# An antibody Fv against a SiaC family protein

The starting design was an antibody Fv set against helices and adjoining loops of a SiaC family regulatory phosphoprotein domain-containing protein from Bacteroidota.

Target: MEKHVIQEELKNCPGIVYYPDTNQLELVGRSIPENPELIFRRLDEWITLHFEKNKALNINIQLEYINSGSSKYLYEILKRLTGFGRSGNDVKMKWLYEEDDEAMLELGEHYRDTAGIPLQIEMIV

Starting Fv: VH: QVQLVQSGAEVKKPGASVKVSCKASGYTFPSYAIHWVRQAPGQGLEWMGYIFALNGKTKYNEKFKGKATMTSDTSASTAYMELSSLRSDDTAVYYCARPGFPFTRGLEYWGQGTTVTVSS VL: DIVMTQSPSTLSASVGDRVTITCKASQSIYTGLAWYQQKPGKAPKLLISDASNLESGVPSRFSGSGSGTEFTLTISSLQPDDFATYFCQQYYSSKWTFGQGTKLEIK

All structures and binding effects were computed, not measured, and may be mistaken. Binder residues are marked HC (heavy chain) or LC (light chain), unmarked residues are the target's, and numbering is sequential along each chain.

At the centre, HC Phe103 lay among Tyr75, Leu107, His110, Tyr111 and Thr114. On one flank, HC Lys59 paired with Glu102 and Glu106. On the other, LC Tyr30 met the loop residues Arg30, Glu64 and Tyr65. Each trial edited the best design so far, called the template.

## Around His110 and Thr114

Trial 1 put tyrosine in place of HC Ala33, which had no steady contact. With this edit, the binder's predicted hold tightened, and the variant became the template. The new ring rested on His110, probably filling space that a methyl group could not reach.

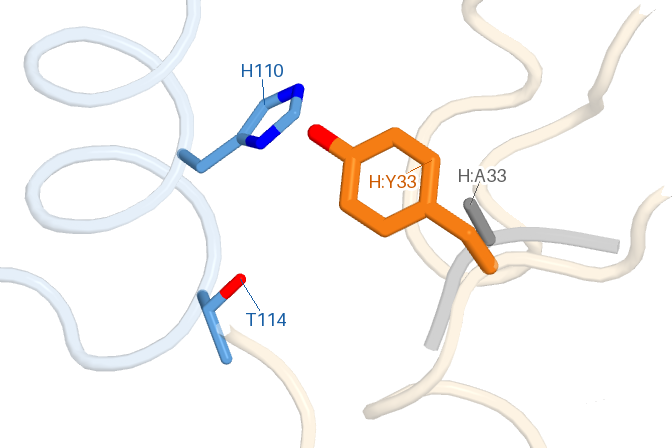
Tyrosine (orange) in place of HC Ala33 (gray), with the target's His110 and Thr114 (blue). These views use one predicted model apiece and draw its polar contacts as dashes; the text counts only contacts that most of the models share.

Trial 2 put tyrosine in place of HC Phe52, which leaned on Thr114. The edit rendered the binder neither more nor less potent in the model and was set aside. Tyrosine touched His110 and Asp113 and hydrogen-bonded to Thr114, perhaps only repaying the cost of stripping water from its hydroxyl.

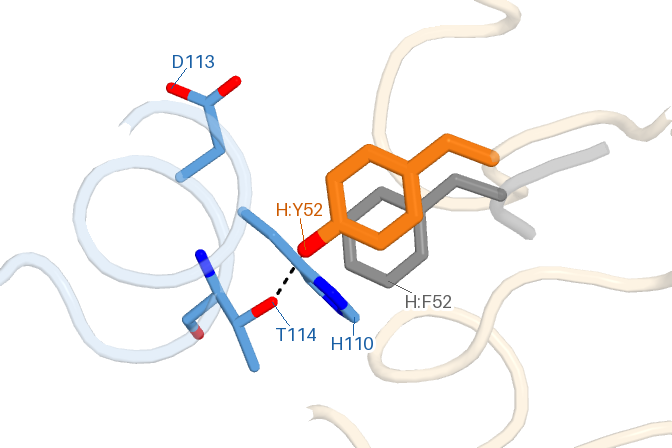
Tyrosine in place of HC Phe52, with His110, Asp113 and Thr114.

Trial 3 combined tryptophan in place of HC Tyr50, which grazed Glu106; glycine in place of the central HC Phe103; and histidine in place of LC Tyr30, which covered Arg30, Ile32, Glu64 and Tyr65. This variant was predicted to bind about as well, and the template stood. Histidine kept only Tyr65, but the glycine backbone hydrogen-bonded to Ser71 and His110, while HC Phe101 and HC Pro102 settled on Tyr75. Rearrangement of that binder loop may have offset the lost ring.

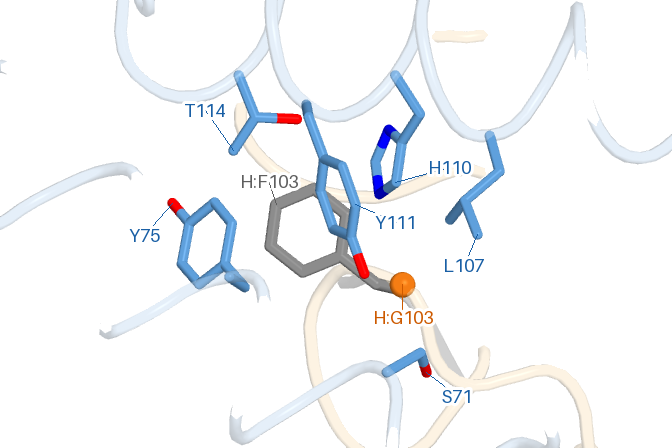
Glycine in place of HC Phe103, with Ser71, Tyr75, His110 and Tyr111.

## The edges at Asn67 and Ala115

Trial 4 put asparagine in place of HC Phe52, on Thr114; alanine in place of HC Glu108, which lacked steady contact; and aspartate in place of LC Thr31, on Ile32. Given these edits, the model expected improved binding, and all three entered the template. Asparagine hydrogen-bonded to Thr114, and aspartate to Tyr65 and Asn67. These polar pairings plausibly helped, though no edit was tested alone.

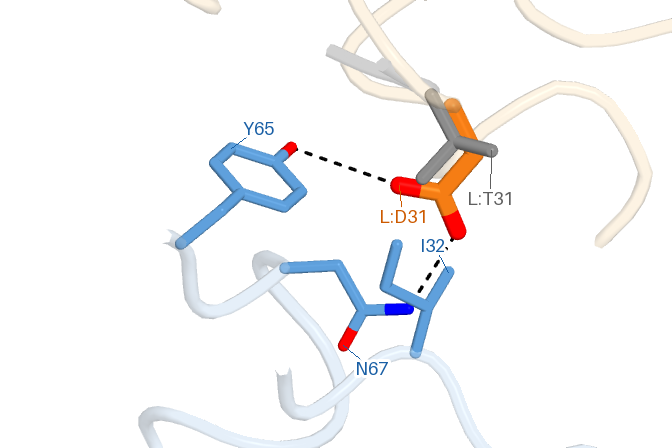
Aspartate in place of LC Thr31, with Ile32, Tyr65 and Asn67.

Trial 5 put threonine in place of HC Pro30, phenylalanine in place of HC Ser31 and lysine in place of LC Tyr92. The old HC residues had brushed Thr114, and the tyrosine had rested on Tyr65. The computed hold tightened, and all three edits were kept. Phenylalanine spread over Tyr75, Thr114 and Ala115, while lysine retained Tyr65. Extra buried surface was a possible cause, but the credit belonged to the set.

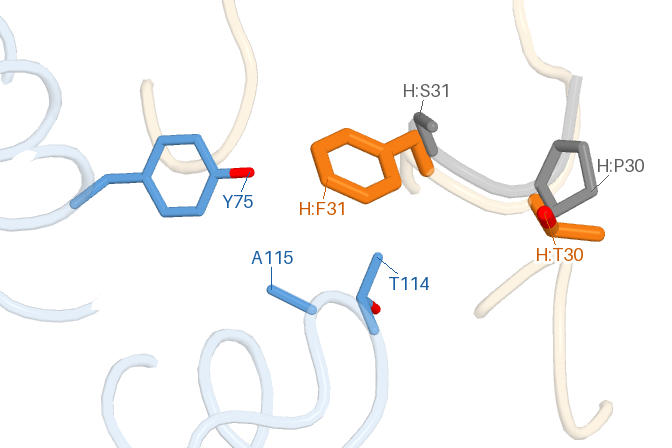
Phenylalanine in place of HC Ser31 and threonine in place of HC Pro30, with Tyr75, Thr114 and Ala115.

Trial 6 put histidine in place of HC Tyr33, which lay against His110. This left predicted potency about the same, and tyrosine stayed. Histidine preserved the packing and added a hydrogen bond to His110, suggesting that either ring could serve.

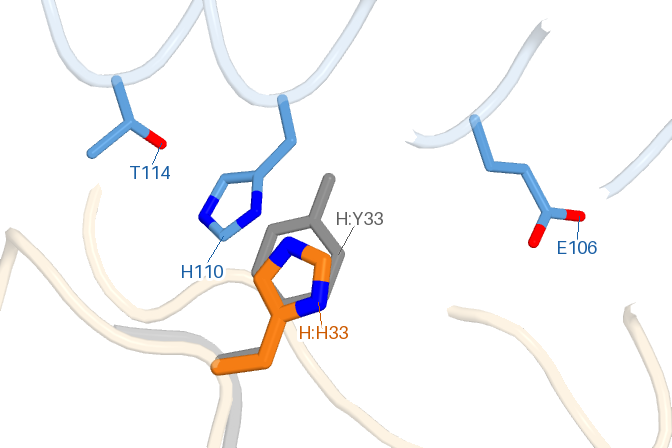
Histidine in place of HC Tyr33, with Glu106, His110 and Thr114.

Trial 7 put leucine in place of HC Phe31, which covered Tyr75, Thr114 and Ala115. The variant bound about equally in the model and was not adopted. Leucine only skimmed the target, but HC Asn52 and HC Leu54 engaged Thr114, possibly compensating.

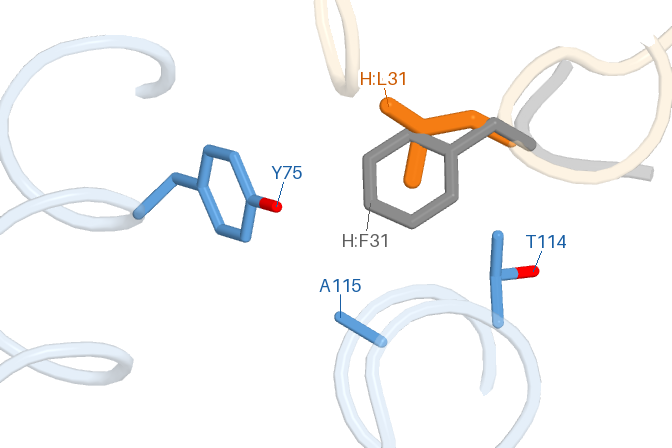
Leucine in place of HC Phe31, with Tyr75, Thr114 and Ala115.

## The central pocket and the Arg30 patch

Trial 8 put lysine in place of HC Leu54, which grazed Asp113 and Thr114; tryptophan in place of HC Phe103, in the central pocket; and arginine in place of LC Tyr30, on the Arg30 patch. Given these edits, the model expected greatly diminished binding, and they were dropped. No reliable placement emerged, so crowding in the pocket and repulsion from Arg30 remained conjectures.

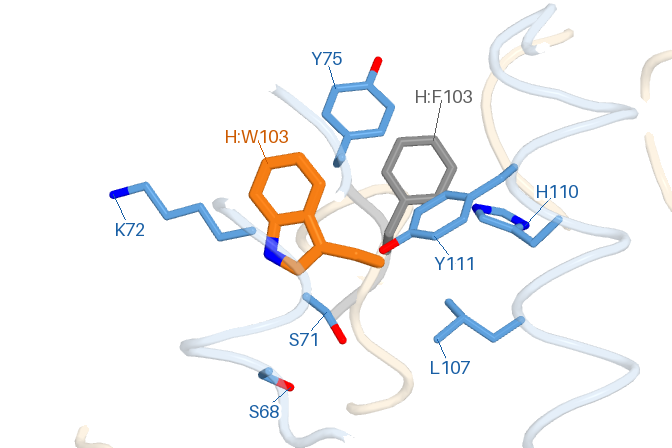
Tryptophan in place of HC Phe103, with Tyr75, Leu107, His110 and Tyr111.

Trial 9 put tryptophan in place of HC Phe101, on Lys72; glutamine in place of HC Phe103, in the pocket; and leucine in place of LC Asp31, bonded to Asn67. The predicted hold loosened sharply, and the template stood. The binding geometry was too uncertain to supply a reason, although leucine's side chain could not have kept aspartate's hydrogen bond.

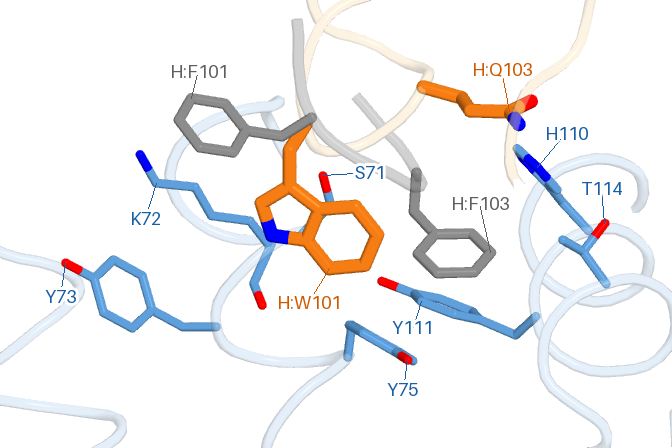
Glutamine in place of HC Phe103 and tryptophan in place of HC Phe101, laid onto the template's pose, with Lys72, Tyr75 and His110.

Trial 10 put lysine in place of LC Tyr30, which spanned Arg30, Ile32, Glu64 and Tyr65 and hydrogen-bonded to Glu64. This edit rendered the binder far less potent in the model and was discarded. Lysine formed a salt bridge with Glu64 but lost the other partners. An exposed ion pair apparently could not replace a ring's broad contact.

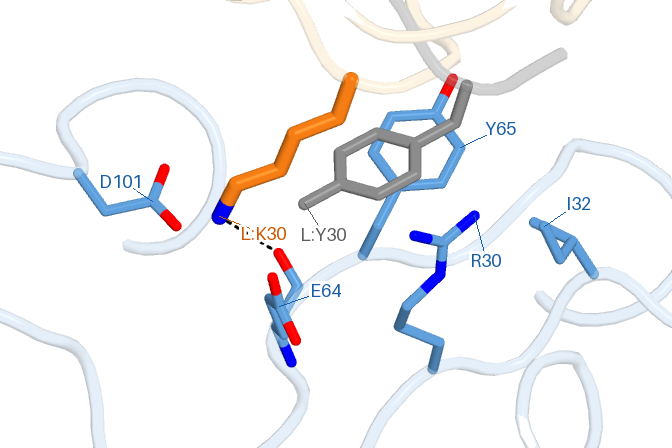
Lysine in place of LC Tyr30, with Arg30, Ile32, Glu64 and Tyr65.

Trial 11 put arginine in place of HC Phe31, on Tyr75, Thr114 and Ala115; glutamine in place of HC Tyr33, on His110; and histidine in place of LC Tyr30, on the Arg30 patch. This variant was predicted to bind far worse and was not kept. Arginine made only glancing contact and glutamine none that lasted, while histidine held Arg30 and Tyr65. Thinning the packing at several sites together probably cost too much.

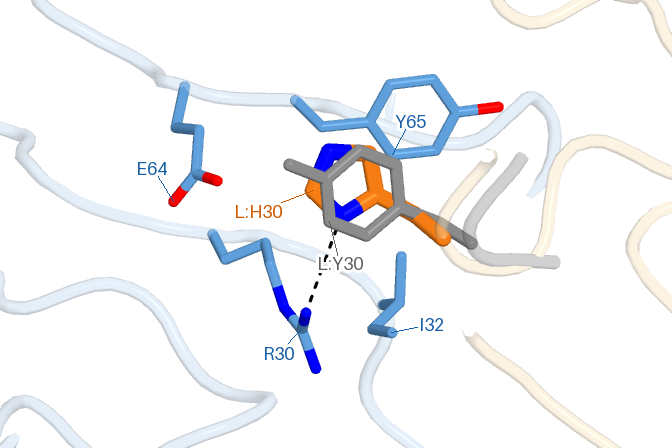
Histidine in place of LC Tyr30, with Arg30, Ile32, Glu64 and Tyr65.

## The light chain around Tyr65

Trial 12 put isoleucine in place of HC Thr30, near Thr114; serine in place of LC Asp31, on Ile32 and Asn67; and asparagine in place of LC Lys92, on Tyr65. Given these edits, the model expected much weaker binding, so the template remained. Isoleucine and asparagine kept their predecessors' contacts, but serine lost the Asn67 hydrogen bond, and heavy-chain packing on Tyr75 and Ala115 receded. Either loss may have contributed.

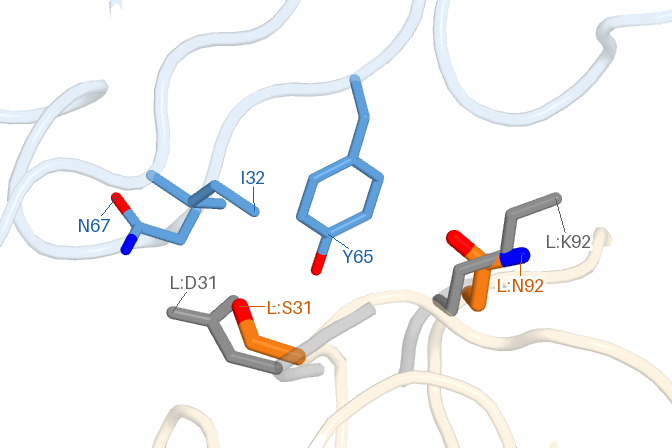
Serine in place of LC Asp31 and asparagine in place of LC Lys92, with Ile32, Tyr65 and Asn67.

Trial 13 put asparagine in place of LC Tyr91, which lightly touched Tyr65 and Ser68. The modelled hold was essentially unchanged, and the edit was left out. Asparagine found no steady partner, suggesting that this ring had contributed little.

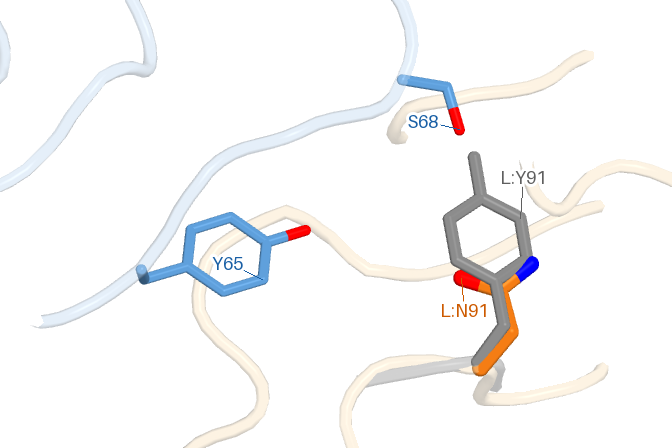
Asparagine in place of LC Tyr91, with Tyr65 and Ser68.

Trial 14 put phenylalanine in place of LC Tyr30, the hydrogen-bond partner of Glu64. This rendered the binder neither more nor less potent by prediction, and tyrosine stayed. Phenylalanine lost the bond but still covered Arg30, Glu64 and Tyr65, so the ring seemed to matter more than the hydroxyl.

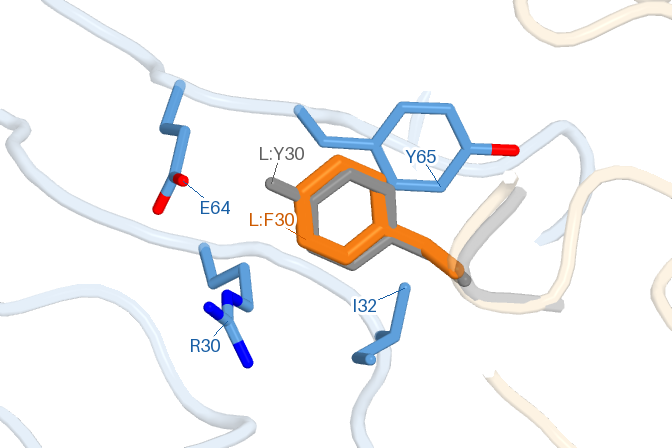
Phenylalanine in place of LC Tyr30, with Arg30, Ile32, Glu64 and Tyr65.

Trial 15 put serine in place of HC Gly106, near Ser68; glutamate in place of LC Lys92, on Tyr65; and asparagine in place of LC Ser94, hydrogen-bonded to Glu102. The variant was computed to bind far worse and was dropped. Asparagine left Glu102 for Ala103 and Glu106, and HC Arg105 lost its bond to the Ile66 backbone. Glutamate still touched Tyr65, but its charge may have suited this acidic face poorly.

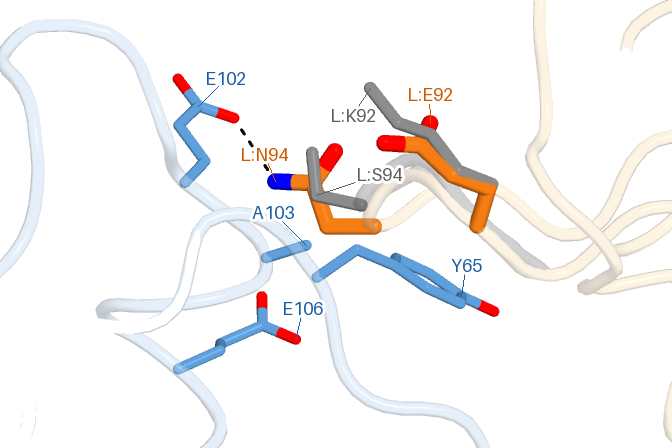
Asparagine in place of LC Ser94 and glutamate in place of LC Lys92, with Tyr65, Glu102, Ala103 and Glu106.

## The whole interface

The best design was the template from trial 5, confidently placed and predicted to bind far better than the start. It carried HC Thr30, HC Phe31, HC Tyr33, HC Asn52, HC Ala108, LC Asp31 and LC Lys92.

Final Fv: VH: QVQLVQSGAEVKKPGASVKVSCKASGYTFTFYYIHWVRQAPGQGLEWMGYINALNGKTKYNEKFKGKATMTSDTSASTAYMELSSLRSDDTAVYYCARPGFPFTRGLAYWGQGTTVTVSS VL: DIVMTQSPSTLSASVGDRVTITCKASQSIYDGLAWYQQKPGKAPKLLISDASNLESGVPSRFSGSGSGTEFTLTISSLQPDDFATYFCQQYKSSKWTFGQGTKLEIK

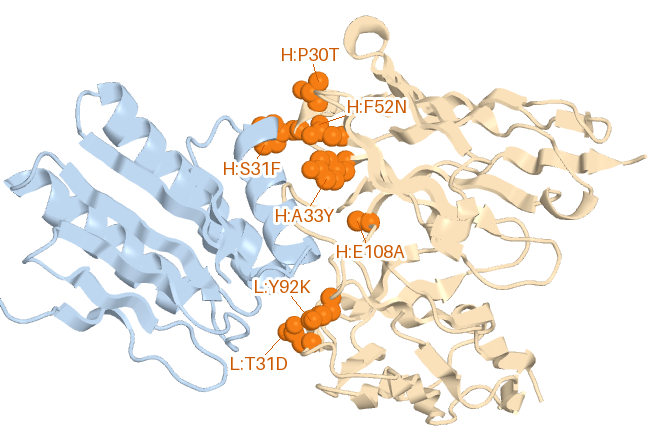
The final complex, with the target pale blue, the binder pale orange and side chains that differ from the start as orange spheres.

The predictions favored rings on both flanks: tyrosine or phenylalanine at LC 30 over Arg30 and Tyr65, and tyrosine or histidine at HC 33 against His110. Phenylalanine or leucine suited HC 31. HC Phe103 filled the pocket, although glycine was tolerated in one combination.

Polar contacts surrounded this packing. LC Asp31 bonded to Asn67, LC Asp50 and HC Arg105 gripped the target backbone between Ile66 and Gly69, and HC Tyr50, HC Lys57, HC Lys59 and LC Ser94 met the acidic stretch of Glu102, Glu106 and Asp113.

The clearest thing to avoid was lysine at LC 30. Less certainly, because the edits came in groups, the predictions disfavored tryptophan or glutamine at HC 103, flexible polar side chains at both HC 31 and HC 33, loss of LC Asp31 or LC Ser94, and an acid at LC 92.